Target, a polymerase nucleotidyl transferase domain-containing protein from Clostridia: MSINEYIEFVLNKLISFYAPQSIYLFGSQARNDANEDSDIDFLIIKESNKPKRLRALEFRKELRGQNCYPVDILVYTPQEFKDECNIKGTIAYHVKREGKLLYGQKSTSAS

Starting design, an 85-residue minibinder: MTNAERLLAIESQYLQDAFMEPFTRAAIRGGERGLFREVMKLLRDTARLAREEGVERERAEDILDLIRISYGMALHEYRYAKRDQ

The two are predicted to dock like this:
Amino acid sequence: MSINEYIEFVLNKLISFYAPQSIYLFGSQARNDANEDSDIDFLIIKESNKPKRLRALEFRKELRGQNCYPVDILVYTPQEFKDECNIKGTIAYHVKREGKLLYGQKSTSAS
Amino acid sequence: MTNAERLLAIESQYLQDAFMEPFTRAAIRGGERGLFREVMKLLRDTARLAREEGVERERAEDILDLIRISYGMALHEYRYAKRDQ
């Protein structure tokens, strides 16, 4: 399975699992960087009552045995993304500016 | 302390966000290579403890996934903070 096929495979599972507001691809796969970097980075915008680290754990269990490429899954609430997206040095800051929206609508105002 | 108790302590630390600071410090001290080396050692040591203790595979993978999630967060935070310096 190619990396692009795997990205689409995981994306469809993320949509089904989270029913999120939006999903961004970020990191090297969102840039026009060399394809030799096989890391895949998703940021999901979805309401959650869990601590941030625990939000991805159950989804990672569903991927077990199907890991064709290394993948990172980060789940932010809409409020967390809004609060952080203008703070330099944060993940949210760079996702807002260079992330690729793969599903849903932008989670912050465009201005 | 038994290996079972050590594994529970590791899991508890990751649930309580206690390992983000050590990973952040490792990245500051040795960059991405330093962080990777520390995390790979932790993953190997944790897998060994789980095997020696006879921990069920699913529980061992849950603990390892918590380590992997924390590593990914620390790595990206380090990279982006460095880019914005």
């Amino acid at each position: 399975m190619s990396i692009n096929e795997y990205i689409e495979f995981v994306l469809n599972k993320l949509i089904s699992f989270y029913a999120p507001q939006s999903i961004y691809l970020f990191g090297s796969q969102a840039r026009n960087d060399a394809n030799e970097d096989s890391d895949i980075d998703f940021l999901i915008i979805k309401e959650s009552n869990k601590p941030k680290r625990l939000r991805a754990l159950e989804f990672r269990k569903e991927l077990r045995g199907q890991n064709c490429y290394p993948v990172d899954i980060l789940v932010y609430t809409p409020q967390e993304f809004k609060d952080e997206c203008n703070i330099k040095g944060t993940i949210a800051y760079h996702v807002k500016r260079e992330g690729k929206l793969l599903y849903g609508q932008k989670s912050t105002s465009a201005s | 302390m038994t290996n079972a108790e050590r594994l529970l302590a590791i899991e508890s630390q990751y649930l309580q966000d206690a390992f983000m600071e050590p990973f952040t410090r490792a990245a500051i001290r040795g960059g991405e290579r330093g962080l990777f080396r520390e995390v790979m050692k932790l993953l190997r040591d944790t897998a060994r403890l789980a095997r020696e203790e006879g921990v069920e595979r699913e529980r061992a993978e849950d603990i390892l996934d918590l380590i992997r999630i924390s590593y990914g967060m620390a790595l990206h935070e380090y990279r982006y903070a460095k880019r914005d310096q």

The target site combines a positively charged helical stretch (K52, R53, R60, K61 and nearby R64, around nonpolar L54, A56 and L57) with a patch formed by F26, D41, D72, I91 and H94. Binder helix 4 spans both, while helix 2 lies beside target R53. All structures and binding outcomes here are computed, not measured. Each mutant carries substitutions in the binder and is built from, and compared with, the running best.

What follows from L15M, M20G and A81T? In helix 2, L15 contacts target R53 and L54 and M20 has no steady partner; in helix 4, A81 grazes target G89.

Prediction: The mutant scores level with the starting design, which stays. M15 still meets target L54 but loses the backbone hydrogen bond to R53, suggesting that bond is dispensable.

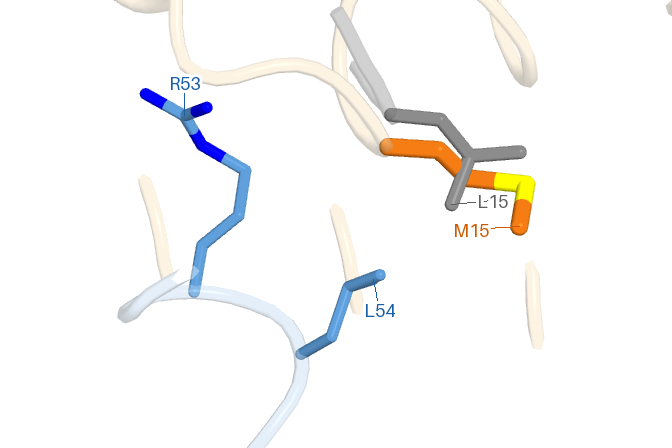
L15M beside target R53 and L54, with the old side chain gray, the new one orange and target residues blue. Here and below, any dashes link polar atoms that lie close in one sampled model; some don't hold up in repeat predictions, and the text doesn't count them.

How do E58W, L66N and I69L fare in helix 4? E58 brushes target K61 and R64, L66 rests on target L57, and I69 nestles among target R53, A56, L57 and R60.

Prediction: Predicted affinity falls sharply. No reliable pose emerges, so contacts cannot explain the result.

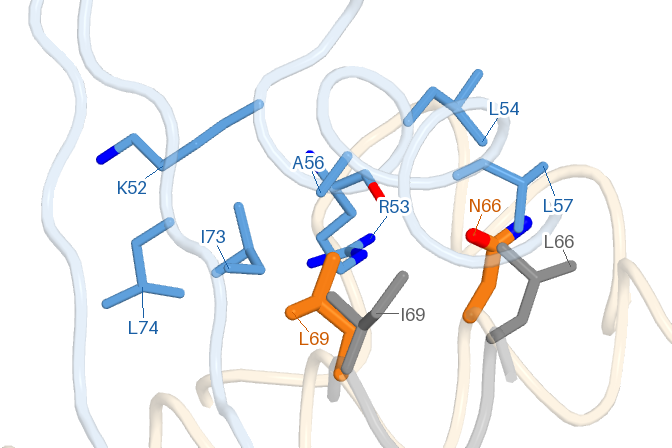
I69L and L66N near target R53, A56 and L57.

What about D65T, S70T and M73L in helix 4? D65 forms salt bridges with target R60 and R64, S70 grazes target R53, and M73 lies against target K52 and R53.

Prediction: The mutant underperforms in silico. T65 touches target L57 and R60 and hydrogen-bonds to R64, T70 has no partner, and L73 shifts to target L74. Losing a negative charge beside the arginines may be the cost.

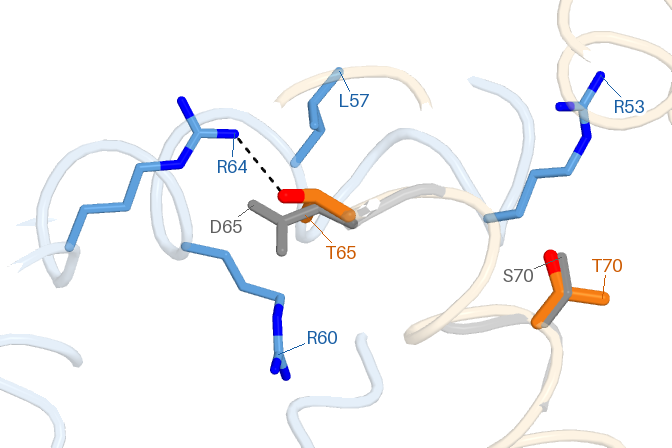
D65T and S70T with target R53, L57, R60 and R64.

What do E58Q, H76Q and R83N do? E58 is peripheral, H76 sits against target F26 and I91 and hydrogen-bonds to D41 and D72, and R83 pairs with target E98 near like-charged R31.

Prediction: The modelled interaction gets much weaker. Q58 stays peripheral, Q76 loses the bond to target D72, and N83 disengages. Either loss could matter.

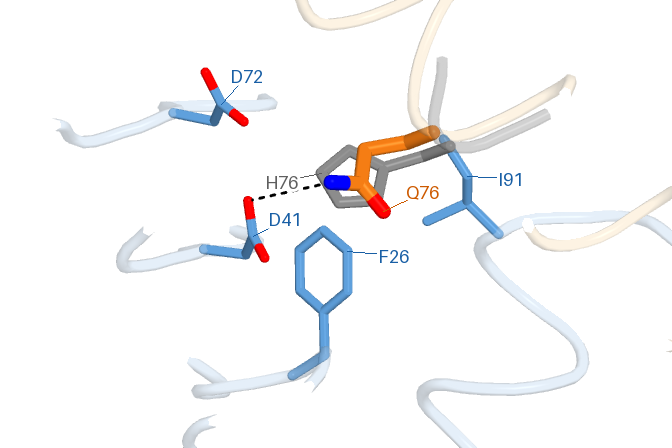
H76Q among target F26, D41, D72 and I91.

What if I69D accompanies R83N, changing the residues that meet target L57 and E98 respectively?

Prediction: This mutant scores below the running best. D69 pairs with target R60, but binder D65 loses that partner and N83 is again unengaged. The new salt bridge probably does not repay the isoleucine's lost nonpolar packing.

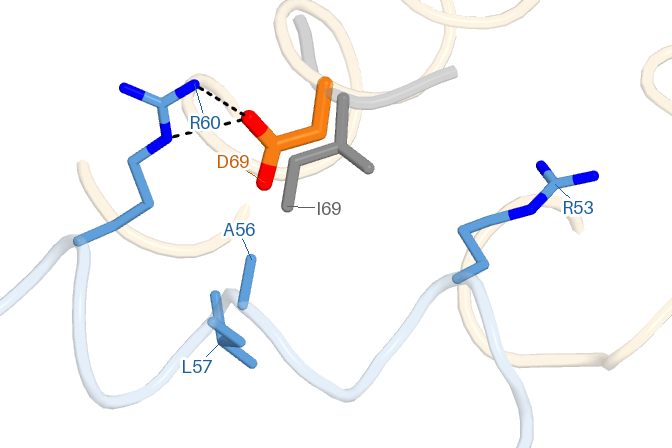
I69D with target R53, A56, L57 and R60.

How does the binder respond to E58S and D62M? Both old residues face target K61 and R64, E58 loosely and D62 through salt bridges.

Prediction: Predicted affinity falls. S58 makes no lasting contact and M62 turns to target L57, suggesting that charge pairing is worth more here than added nonpolar contact.

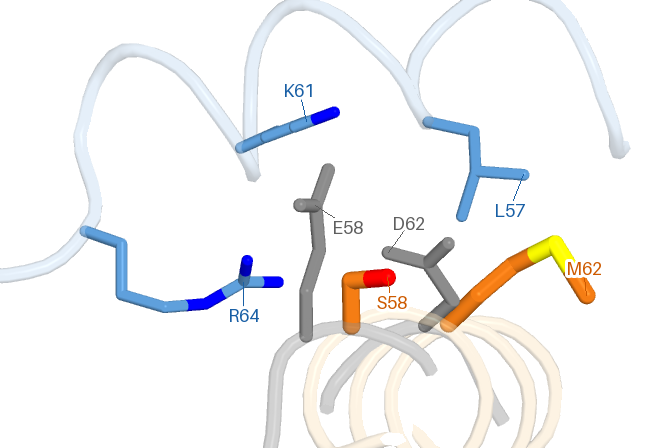
D62M and E58S near target L57, K61 and R64.

What comes of L15V, E58R and I69V? L15 meets target R53 and L54, E58 skims target K61 and R64, and I69 fits against the target helix.

Prediction: The mutant underperforms heavily in silico. V15 loses contact, R58 only grazes target R64, and V69 retains just target R53. Valine may be too short to fill the isoleucine's place, though the other substitutions could contribute.

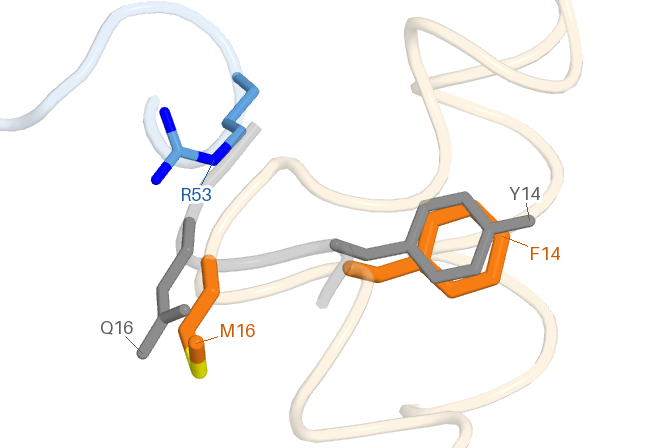
I69V with target R53, A56, L57 and R60.

What is the effect of Y14F and Q16M in helix 2? The Y14 backbone hydrogen-bonds to target R53, which Q16 scarcely reaches.

Prediction: Predicted affinity holds about steady, and the starting design remains the running best. Neither new residue engages the target, while binder R79 gains a salt bridge to target D37. The lost contacts may be minor or compensated.

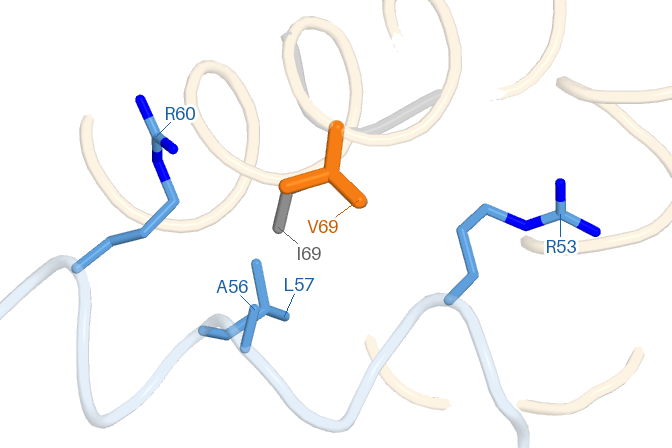
Y14F and Q16M beside target R53.

What happens when Y14F is paired with D17A? Both old residues contact target R53, D17 through packing and a salt bridge.

Prediction: The modelled interaction gets much stronger, making this the running best. F14 and A17 only brush target R53, which now meets binder F19 and the Q16 backbone. Helix 2 may settle more favorably, but the contacts do not clearly explain so large a gain.

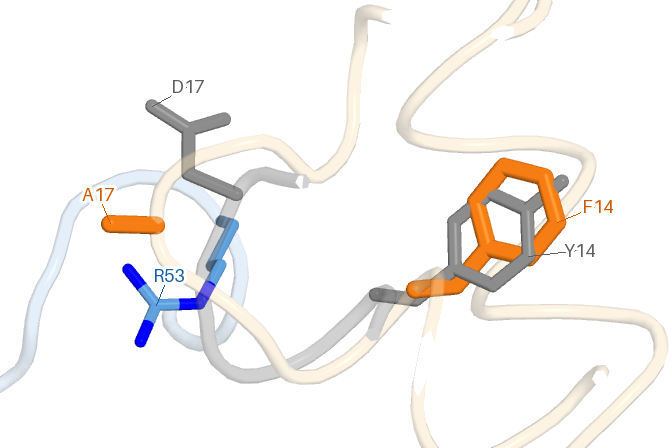
D17A and Y14F beside target R53.

How do A17D, A26R and E53R compare? A17 grazes target R53; binder A26 in helix 2 and E53 in helix 3 have no steady target contact.

Prediction: The mutant outperforms the running best in silico, and all its substitutions carry forward. D17 regains its salt bridge to target R53 and also touches L54. Binder Q13, F14 and E21 gain contacts with target L54, P51 and R53 respectively, while binder L15, Q16 and F19 lose their links to that arginine. Neither new arginine engages the target, so any contribution from them is presumably indirect.

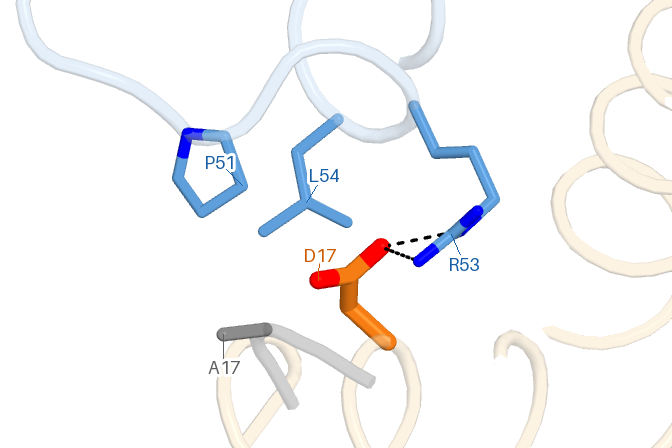
A17D with target P51, R53 and L54, the old binder laid onto the new pose.

What do Q13H and R83K bring? Q13 lies against target L54 and L57, and R83 pairs with target E98.

Prediction: The mutant scores far below the running best. H13 disengages and other helix 2 contacts go too, while K83 rests on target H94 without the salt bridge. Positive charge alone may not replace arginine's reach, but the effects cannot be separated.

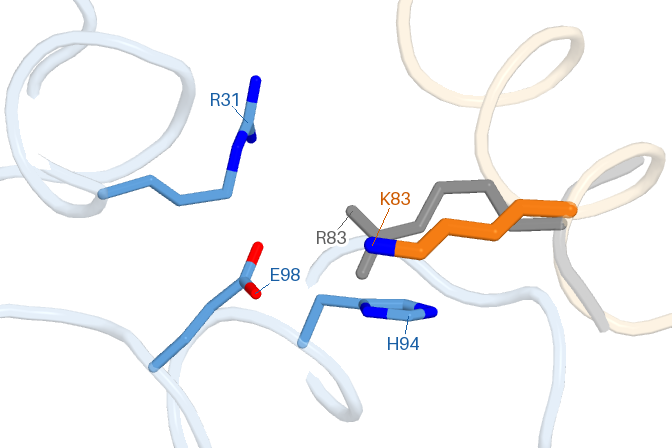
R83K near target R31, H94 and E98.

What about G72K and H76K in helix 4? G72 hardly reaches target D72, while H76 hydrogen-bonds to target D41 and D72.

Prediction: The modelled interaction is essentially unchanged, and neither lysine is kept. K72 pairs with target D39; K76 pairs with target D41 and D72 and still covers F26 and I91. These gains may be offset by binder D65 losing its salt bridge to target R60.

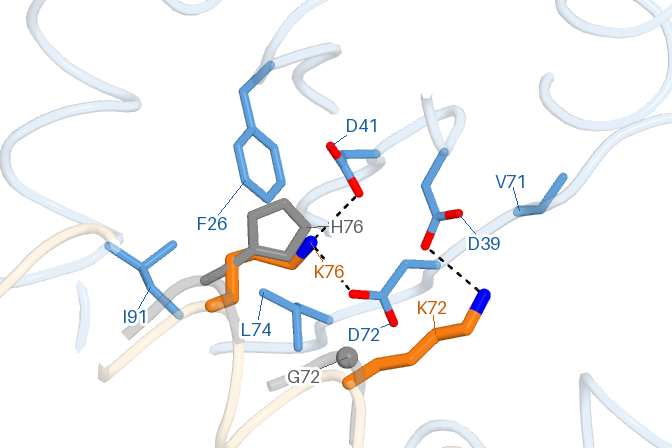
H76K and G72K with target F26, D39, D41, D72 and I91.

How do E21D and E61K fare? E21 leans on target R53, and E61 holds target R64 through packing, a backbone hydrogen bond and a salt bridge.

Prediction: Predicted affinity falls steeply. The shorter D21 loses contact, and K61 stays against target R64 without the salt bridge. Charge reversal and a looser helix 2 are both plausible causes.

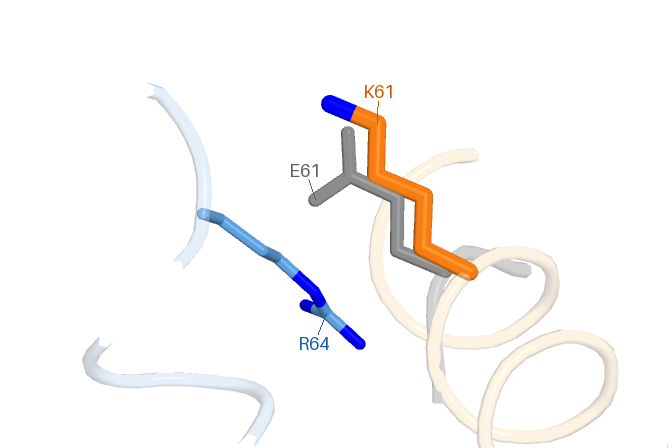
E61K beside target R64.

What follows from D65Y, A81V and R83N? D65 pairs with target R60 and R64, A81 shares a backbone hydrogen bond with target G89, and R83 pairs with target E98.

Prediction: The modelled interaction gets weaker. Y65 spreads over target A56, L57 and R60, V81 meets target G89, and N83 has no partner. The extra packing apparently does not make up for the lost salt bridges.

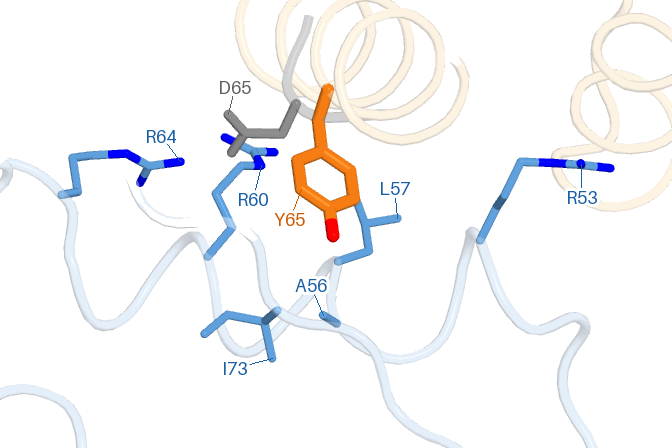
D65Y near target A56, L57, R60 and R64.

What happens with D62E and D65E, which lengthen the acids paired with target R60, K61 and R64?

Prediction: The mutant underperforms in silico. E62 keeps target K61 and E65 keeps target R60, but both lose target R64, and E62 nears the target's like-charged E58. Length seems to matter alongside charge.

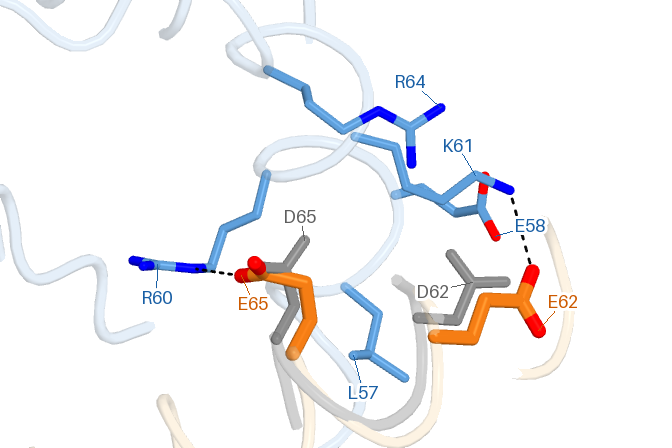
D62E and D65E with target E58, R60, K61 and R64.

What comes of Q13Y and E77W? Q13 contacts target L54 and L57, and E77 rests on target I91.

Prediction: This mutant scores far below the running best. Y13 disengages, neighboring helix 2 contacts disappear, and W77 only skims target G89 and I91. The bulky rings may fit poorly.

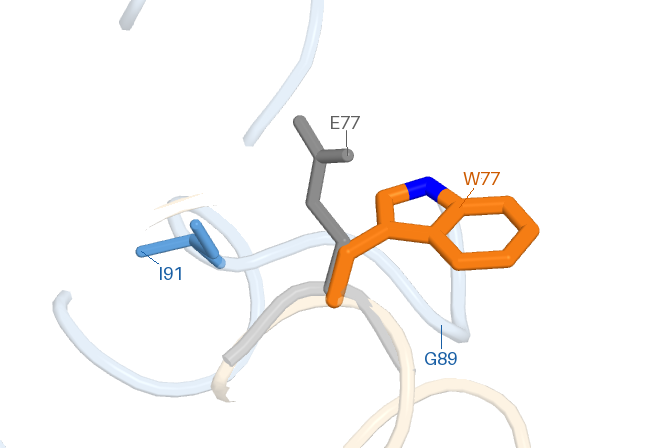
E77W near target G89 and I91.

The best design overall carries Y14F, A26R and E53R, with D17 restored. It scores far above the start, with a confidently predicted interface: MTNAERLLAIESQFLQDAFMEPFTRRAIRGGERGLFREVMKLLRDTARLARERGVERERAEDILDLIRISYGMALHEYRYAKRDQ

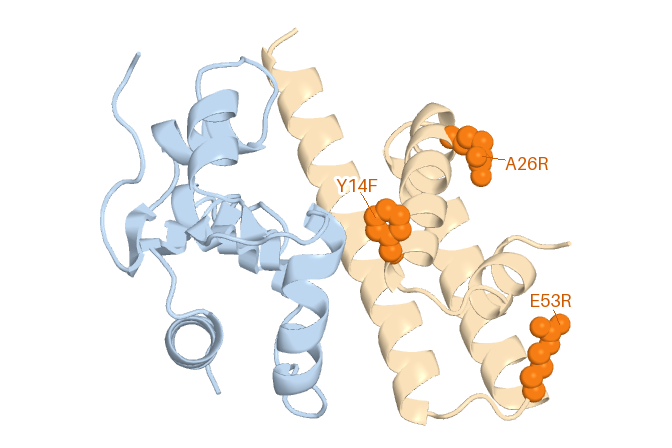
The final complex, with the target pale blue, the binder pale orange and side chains that differ from the start as orange spheres.

The predictions favor a binder whose helix 4 offers acids to target R60, K61 and R64: glutamate at 61 and short aspartates at 62 and 65. Beside them, they favor nonpolar L66, I69 and M73 against the target helix. Farther along, binder position 76 suits histidine, or possibly lysine, reaching target D41 and D72; Y80 covers target F26 and I91, R83 pairs with target E98, and D84 hydrogen-bonds to target G89 and H94. In helix 2, the favored arrangement sets Q13, F14, D17 and E21 around target P51, R53 and L54.

The predictions disfavor mutants that remove, reverse or lengthen the acids at 61, 62 and 65, replace I69 or R83, or put rings at 13 and 77. Because the substitutions come in groups, each of these single-position preferences remains an inference.